# Antibody variants against a DUF433 domain-containing protein

The target is a bacterial DUF433 domain-containing protein: MIESRTLEGLISKDPQIHNGRPTIAGTGNTVRAIAIMYKQGLTPEEITVELPLSLAQVYAALTYYHLNTDEIEADIRRDSEAELKEKYGRSING

The starting antibody Fv, numbered sequentially along each chain: VH: QVQLVQSGAEVKKPGASVKVSCKAFGYTDTARAIHWVRQAPGQGLEWVGWIILAGGDTNYAQKFQGRVTMTRDTSISTAYMELSRLRSDDTAVYYCARVISNNPSRLIWGQGTMVTVSS VL: DIQMTQSPSSVSASVGDRVTIACRASESINISLNWYQQRPGKAPQLLIYAASSLASGVPSRFSGSGSGTDFTLTINSLQPEDFATYYCQQAANGTITFGGGTKLEIK

Modelled complex:
Amino acid sequence: MIESRTLEGLISKDPQIHNGRPTIAGTGNTVRAIAIMYKQGLTPEEITVELPLSLAQVYAALTYYHLNTDEIEADIRRDSEAELKEKYGRSING
Amino acid sequence: QVQLVQSGAEVKKPGASVKVSCKAFGYTDTARAIHWVRQAPGQGLEWVGWIILAGGDTNYAQKFQGRVTMTRDTSISTAYMELSRLRSDDTAVYYCARVISNNPSRLIWGQGTMVTVSS
Amino acid sequence: DIQMTQSPSSVSASVGDRVTIACRASESINISLNWYQQRPGKAPQLLIYAASSLASGVPSRFSGSGSGTDFTLTINSLQPEDFATYYCQQAANGTITFGGGTKLEIK
């Protein structure tokens, strides 16, 4: 019997890794990082060079992103809004 | 041309922290990873981790988990690496490096920052 | 973590010689293997990526081969500027591990 590799388990959420953000299983690479690179125009092949990953890992992350775009975009937006608030909305309250 | 310029040499005592900066000049594509690699005197290369400037995402080598923090300030195209609870065996030159896509496998390196940890 | 074993740790050779350096990974890394050259006092420079692809500007006397766990760097017809330390580096599974280095010295 020839066993095919499956897509199951390629992406994981572990509360102790990046606060439970989706990551490529067995790595510290978040789906968010790969989505940011992809959105800025890097090809999947270029991403494999940048983060040293396999094409299978990169495509798994991009598949997760496209299936869960609202989740990932909300996470990206939350960090961006927090940074802008800290930079421009920083007040004298401490 | 793209250039990485690092902060100056540091002398620290055991137990202290050090924060090294790496500023990118020229083409500053923030989607690319900035890698940190160190080299103890007379020793080989050791990867510390990477940070992506655009999102701030990081990945650290297991040896440094809990002692290293990488941050960035995209408004000045700068990455930072902070290493805490320093020991004498953290004495090394710390390099930042990144891939340049004008030939997709070319790396550029900062000039290195010597961190000396001694009592 | 993937361990990289590089051999030999040093080699003495003459200008014009052919030198081969080996690198072995503790588990399969497919072709996710890079080679670097480091001259004394300088930052490392990329020579080979994806096991066998020459980086931009690298002379054709350098070549890389291998896949899986066993990799080699070959330098044909050594030149004076090739006397340096060489590192292999795995780039699989989102981690980076360097080999211990091979110092290439003039005989």

All structures and binding outcomes here are predictions from modeled complexes, not measurements.

## Heavy D57Y + heavy N59S + light A92G

Adding these swaps should make binding far weaker. In the starting design, heavy Asp57 in CDR-H2 forms a salt bridge with target Arg32, hydrogen-bonds to target Thr30 and rests against target Ala33. Heavy Asn59 lies against target Gly28, while light Ala92 has no stable contact. The variant cannot be placed reliably, so its contacts are unknown. Removing the acidic group is a plausible cause, although no swap is isolated. The starting design remains the parent sequence.

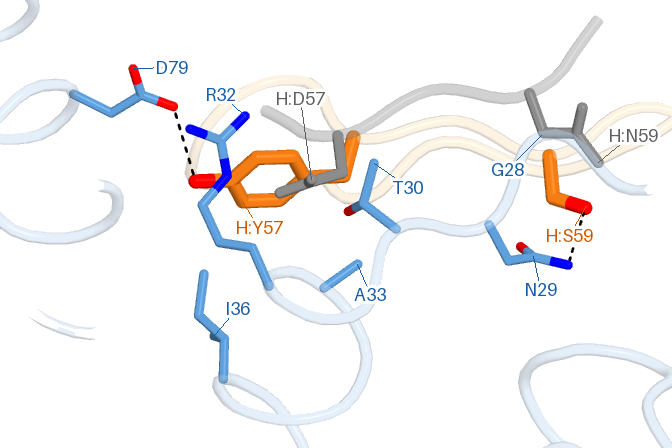
Heavy D57Y + heavy N59S, with old side chains gray, new ones orange and target residues, including Gly28, Thr30 and Arg32, blue. Here and below, any dashes link polar atoms that lie close in one sampled model; some don't hold up in repeat predictions, and the text doesn't count them.

## Heavy A33P + heavy N102S + light S32K

This combination strengthens predicted binding. In CDR-H1, heavy Pro33 gives up alanine's backbone hydrogen bond to target Glu50 and sets its ring against target Glu50 and Leu51. Two previously unengaged positions join the interface: heavy Ser102 in CDR-H3 meets target Glu46, and light Lys32 in CDR-L1 hydrogen-bonds to the backbone of target Thr48, Leu51 and Leu53. Lysine's long, positive side chain suits exposed carbonyls, but the gain belongs to the set. All three swaps enter the parent sequence.

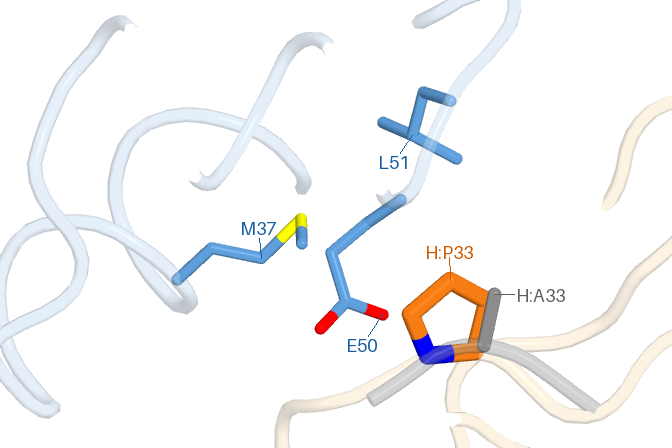
Heavy A33P beside target Met37, Glu50 and Leu51.

## Heavy T58S

The prediction for heavy T58S is a gain in affinity. Heavy Thr58 in CDR-H2 makes a backbone hydrogen bond to target His18, whereas serine only grazes that residue. Nearby, heavy Trp50 gains contact with target Ala33. The smaller side chain may let the loop settle differently, but the contacts do not clearly explain the improvement. The swap is carried forward.

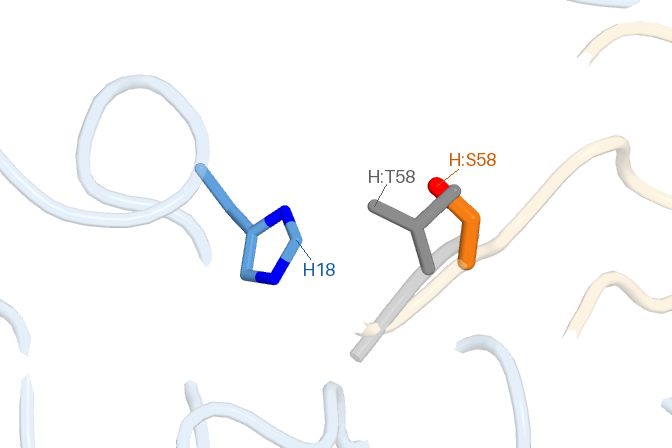
Heavy T58S beside target His18.

## Light A91F

Predicted binding after light A91F is much weaker. Both alanine and phenylalanine at this CDR-L3 position lie against target Pro52. Elsewhere, heavy Pro33 loses target Met37, heavy Trp50 loses target Ala33, and heavy Asn59 exchanges its hydrogen bond to the target Thr27 backbone for contact with target Gly28. The ring may be too large for the space, shifting the heavy chain's fit. The parent sequence keeps alanine.

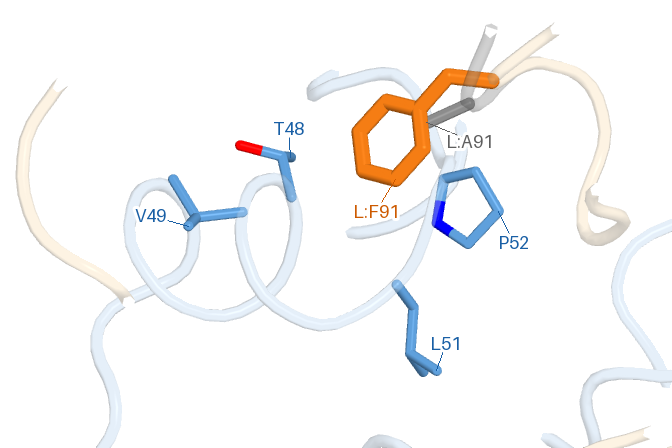
Light A91F with target Thr48, Val49, Leu51 and Pro52.

## Heavy A31M

Introducing heavy A31M is expected to weaken binding greatly. Heavy Ala31 in CDR-H1 sits against target Gln40, and methionine also reaches target Ile36 on the same helix. However, heavy Trp50 and Ile52 both lose target Ala33, and heavy Ile52 loses target Met37. The longer side chain seems to gain its contact at the expense of neighboring hydrophobic packing. The swap is not kept.

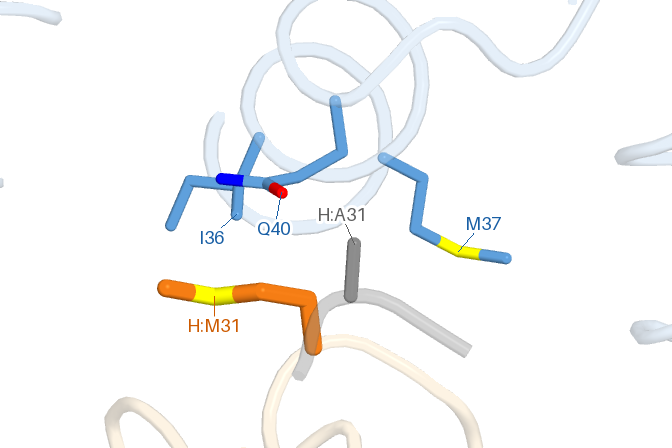
Heavy A31M with target Ile36, Met37 and Gln40.

## Heavy V99R

Heavy V99R, in CDR-H3, weakens modeled binding. Valine rests against target Glu50. Arginine adds a salt bridge to that residue, along with packing against target Val49 and a hydrogen bond to its backbone. Meanwhile, heavy His35 and light Lys32 lose their hydrogen bonds to the backbone of target Glu50 and Thr48, respectively. Accommodating a large charged group here may cost more than the salt bridge returns. Valine stays.

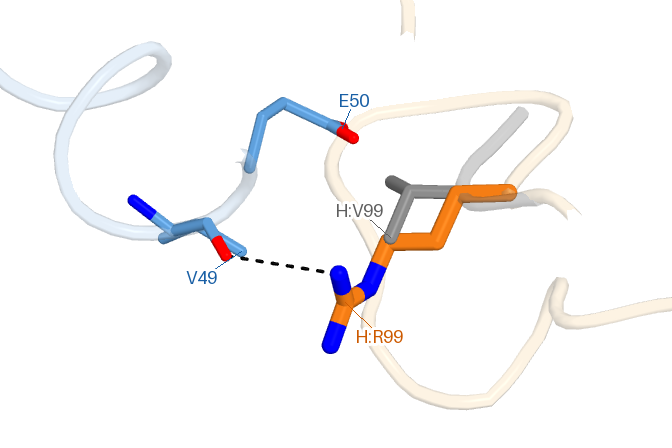
Heavy V99R beside target Val49 and Glu50.

## Heavy D57T

For heavy D57T, the expected result is a large loss in affinity. Threonine preserves contact with target Ala33 but loses aspartate's salt bridge to target Arg32 and hydrogen bond to target Thr30. A new salt bridge between heavy Arg72 and target Asp79 does not compensate. This single swap supports the inference from the D57Y combination that the carboxylate matters. The parent sequence is unchanged.

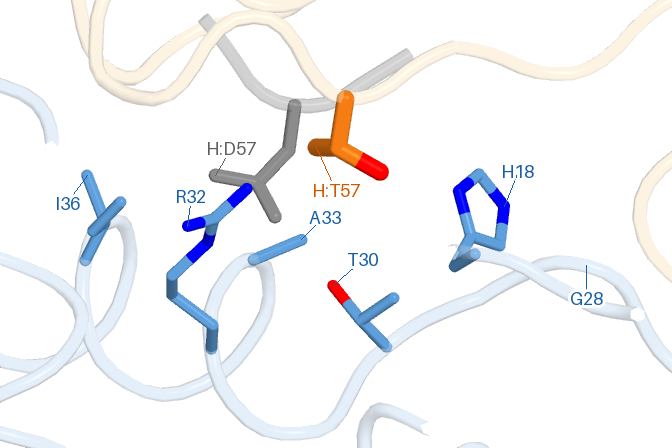
Heavy D57T with target residues including Thr30, Arg32 and Ala33.

## Heavy D29E

Computed binding after heavy D29E is about the same. Heavy Asp29 in CDR-H1 only brushes target Gln40 and Leu42, and glutamate makes no persistent contact. A close approach of like charges between heavy Asp73 and target Glu83 disappears without evident benefit. Keeping the charge at a peripheral position plausibly changes little. Aspartate is retained.

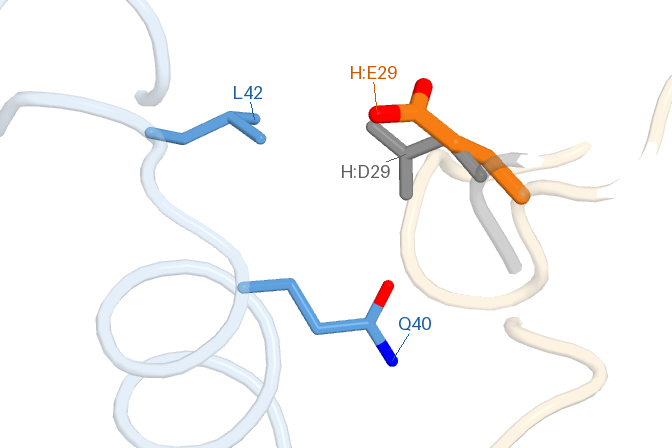
Heavy D29E near target Gln40 and Leu42.

## Heavy V99S + light K32R + light A91S

Together, these swaps should make binding weaker. Heavy Ser99 replaces valine's packing against target Glu50 with a hydrogen bond. Light Arg32 keeps lysine's bonds to the backbone of target Thr48 and Leu53 and adds another to target Thr48, while light Ser91 still meets target Pro52. Heavy Trp50 loses target Ala33, and heavy Asn59 loses its bond to target Thr27. The added polar contacts may not repay the lost nonpolar packing, though no single swap can be blamed. None is kept.

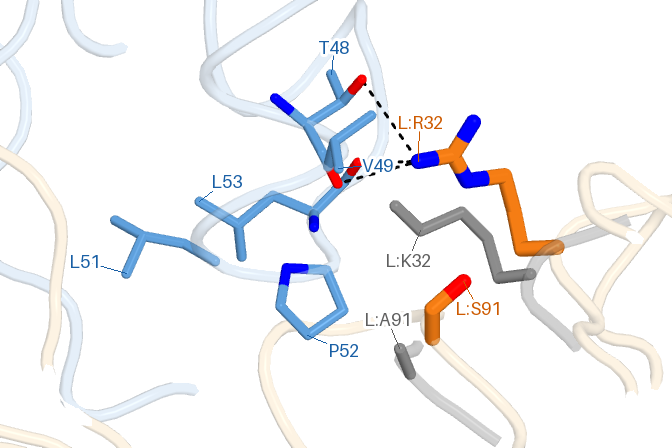
Light K32R + light A91S with target residues including Thr48, Pro52 and Leu53.

## Heavy G55D

Heavy G55D, in CDR-H2, sharply weakens predicted binding. In the parent sequence, the glycine lies just within reach of target Arg32, Ile36 and Asp79. The variant has no dependable modeled placement, so any explanation is tentative. Aspartate could crowd the site, repel target Asp79 or strain a turn suited to glycine. The swap is dropped.

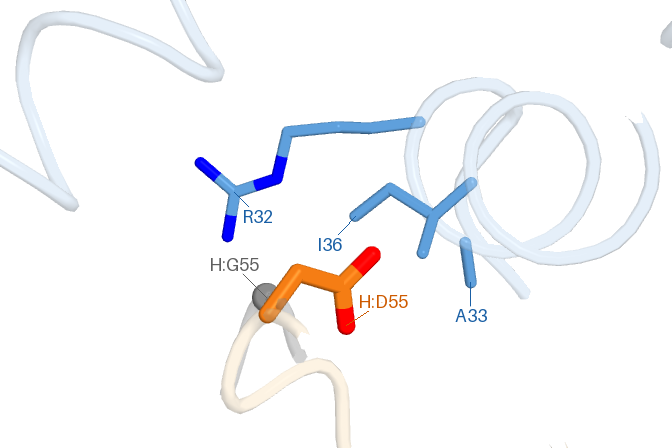
Heavy G55D laid onto the parent sequence's pose, near target Arg32, Ala33 and Ile36.

## Heavy S105V

The forecast for heavy S105V is higher affinity. Heavy Ser105 in CDR-H3 scarcely reaches target Val49, whereas valine packs against it, with no other contact gained or lost. Replacing a small polar group with a branched hydrocarbon probably covers this hydrophobic helix residue better. Heavy Val105 joins the parent sequence.

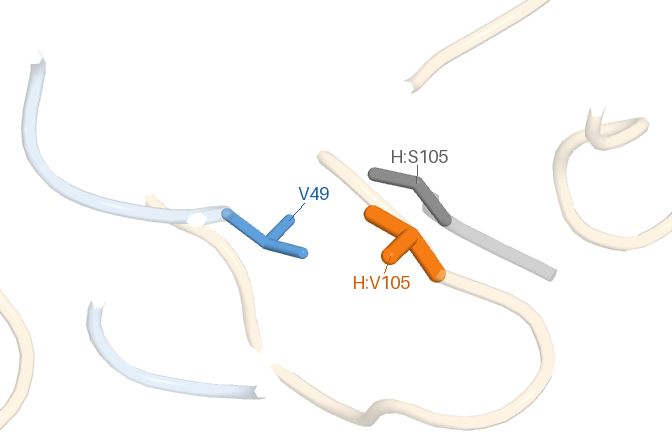
Heavy S105V beside target Val49.

## Heavy A31I + heavy R32G + heavy W50F

Modeled binding after these swaps is essentially unchanged. Heavy Ala31 contacts target Ile36 and Gln40, while isoleucine contacts target Met37, Gln40 and Leu42. Heavy Gly32 gives up arginine's salt bridge to target Glu50 and its contact with target Leu42. Heavy Phe50 in CDR-H2 keeps target Leu51 but trades target Ala33 for Pro52. New hydrophobic contacts may offset the lost charge pair, so the swaps need not be neutral individually. The parent sequence stands.

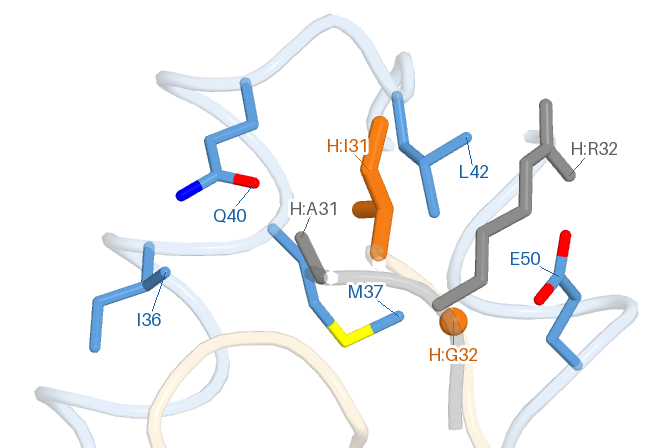
Heavy A31I + heavy R32G with target residues including Met37, Gln40, Leu42 and Glu50.

## Heavy S58L

Adding heavy S58L should make little difference to binding. Serine only skims target His18, and the leucine variant forms a backbone hydrogen bond to it. Heavy Thr74 also gains a hydrogen bond to target Glu83. Since threonine at heavy position 58 also bonds to target His18 without an advantage over serine, that bond appears not to be decisive. Serine stays.

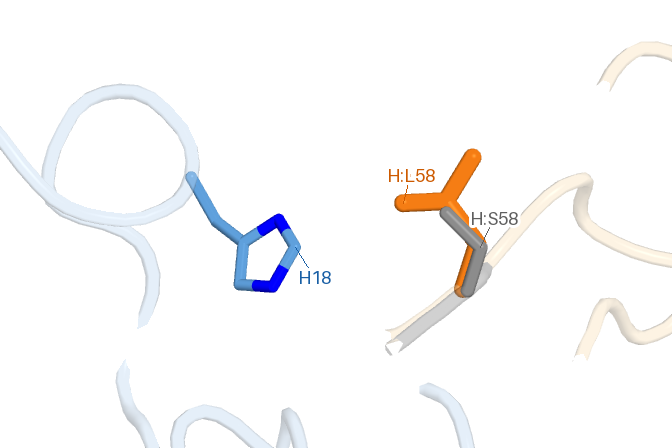
Heavy S58L beside target His18.

## Heavy D29I + heavy G55A + light K32V

This set weakens computed binding. Heavy Ile29 lies against target Gln40, as aspartate now does in the parent sequence. Heavy Ala55 meets target Ile36 but lacks the backbone hydrogen bond that glycine currently makes to target Arg32. Light Val32 touches target Leu53 and Ser54, yet cannot reproduce lysine's bonds to the backbone of target Thr48 and Leu53. Light Gly94 also loses its backbone bond to target Pro52. Lost polar contacts are a likely cause, with each swap's share unresolved. The set is not carried forward.

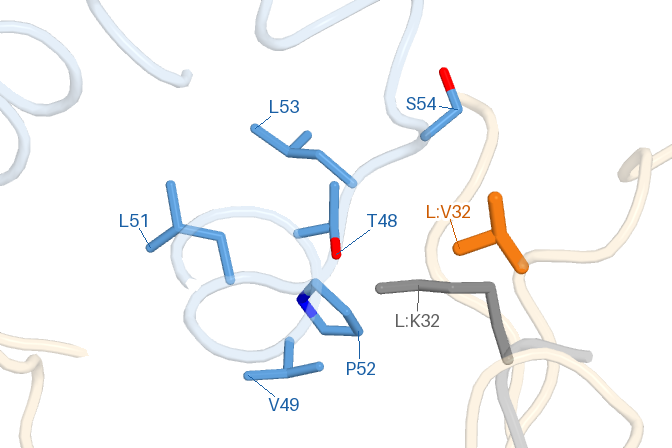
Light K32V with target residues including Thr48, Leu53 and Ser54.

## Heavy G55W

The prediction for heavy G55W is a steep loss in affinity. Tryptophan lies against target Ile36, Ile76 and Asp79 and hydrogen-bonds to the target Ile76 backbone. In exchange, glycine's bond to target Arg32 disappears, heavy Ile52 loses target Ala33, and heavy framework residues Asp73 and Ser75 both release target Lys87. With the aspartate and alanine variants, this suggests that the loop fits best without a side chain here. Glycine is retained.

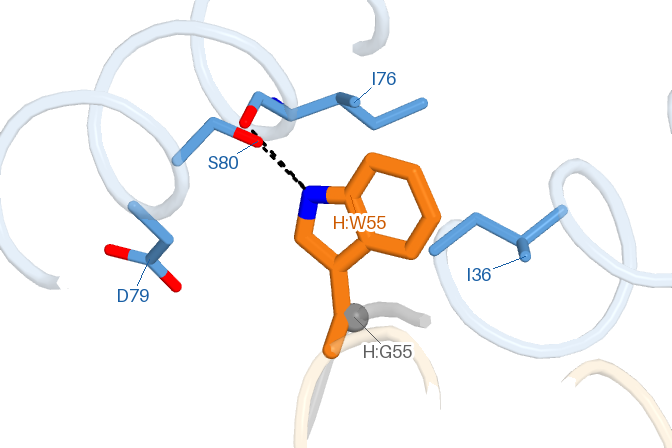
Heavy G55W with target Ile36, Ile76, Asp79 and Ser80.

## Light G94M

Binding after light G94M is predicted to be weaker. Light Gly94 in CDR-L3 forms a backbone-to-backbone hydrogen bond with target Pro52. Methionine replaces it with packing against target Thr27, Asn29 and Pro52, and light Tyr49 loses contact with target Val49. Glycine's flexibility may permit a backbone geometry that is worth more than the added surface. The parent sequence is unchanged.

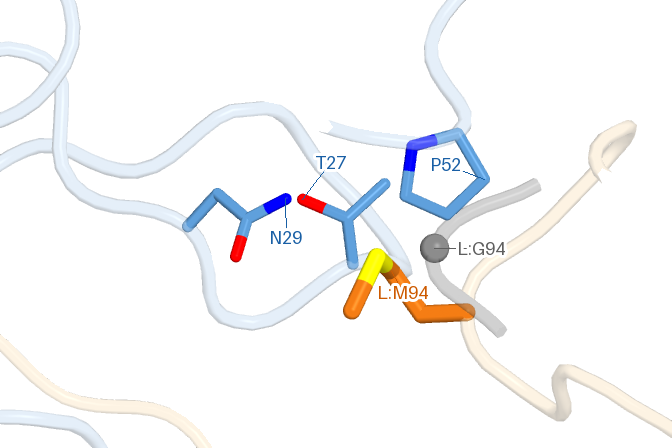
Light G94M with target Thr27, Asn29 and Pro52.

## Heavy R32F + heavy N59S + heavy V105A

Adding these swaps should make binding much weaker. Heavy Phe32 hardly reaches target Glu50, losing arginine's salt bridge there and its contact with target Leu42. Heavy Ser59 lacks asparagine's hydrogen bond to the target Thr27 backbone, and heavy Ala105 makes only marginal contact with target Val49. Each swap removes an interaction, and the losses plausibly accumulate, although their separate costs are unknown. None is kept.

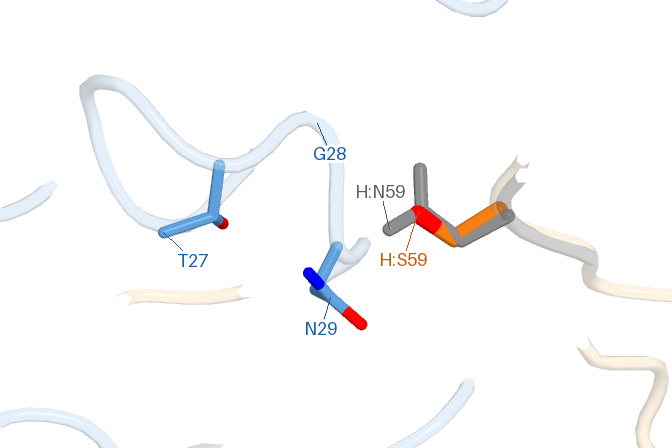
Heavy N59S beside target Thr27, Gly28 and Asn29.

## Heavy A33P + heavy T58S + heavy N102S + heavy S105V + light S32K

The best-ranked design carries these swaps. Its predicted binding is far better than that of the starting design, and its interface is modeled with confidence.

Its sequence: VH: QVQLVQSGAEVKKPGASVKVSCKAFGYTDTARPIHWVRQAPGQGLEWVGWIILAGGDSNYAQKFQGRVTMTRDTSISTAYMELSRLRSDDTAVYYCARVISSNPVRLIWGQGTMVTVSS VL: DIQMTQSPSSVSASVGDRVTIACRASESINIKLNWYQQRPGKAPQLLIYAASSLASGVPSRFSGSGSGTDFTLTINSLQPEDFATYYCQQAANGTITFGGGTKLEIK

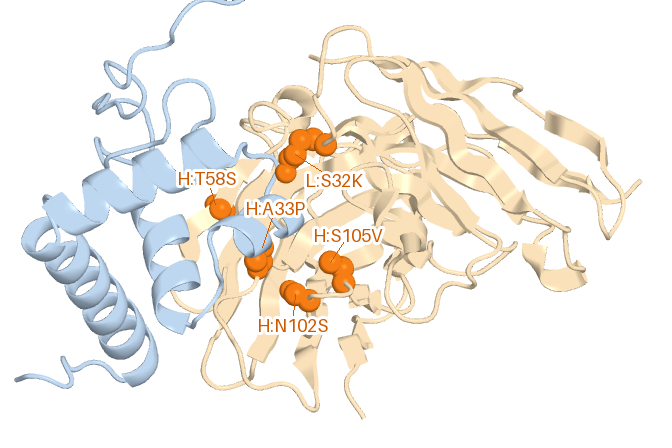
The whole final complex, with the target pale blue, the binder pale orange and side chains that differ from the start as orange spheres.

## What the predictions favor

Around target Thr30 and Arg32, the predictions favor aspartate at heavy 57, supplying both charge and hydrogen bonding, and glycine at heavy 55. Beside them, heavy Trp50 and Ile52 cover the hydrophobic surface of target Ala33, Met37 and Leu51. Serine is preferred to threonine at heavy 58, with leucine about equal to serine.

Along the target stretch from Glu46 to Leu53, they favor compact nonpolar side chains: valine at heavy 105 against target Val49, valine at heavy 99 against target Glu50, and alanine at light 91 against target Pro52. The exposed target backbone there takes hydrogen bonds from heavy His35, light Gly94 and light Lys32. The benefit of that lysine is seen only together with heavy Pro33 and Ser102. Heavy Arg32 pairs with target Glu50, though one combination loses it without a net predicted cost.

The predictions argue against removing the acid at heavy 57, replacing glycine at heavy 55 or light 94, and introducing phenylalanine at light 91, methionine at heavy 31 or arginine at heavy 99. On this target, a larger side chain often gains local contacts while displacing existing ones, so the favored swaps are those that preserve the fit of the neighboring loops.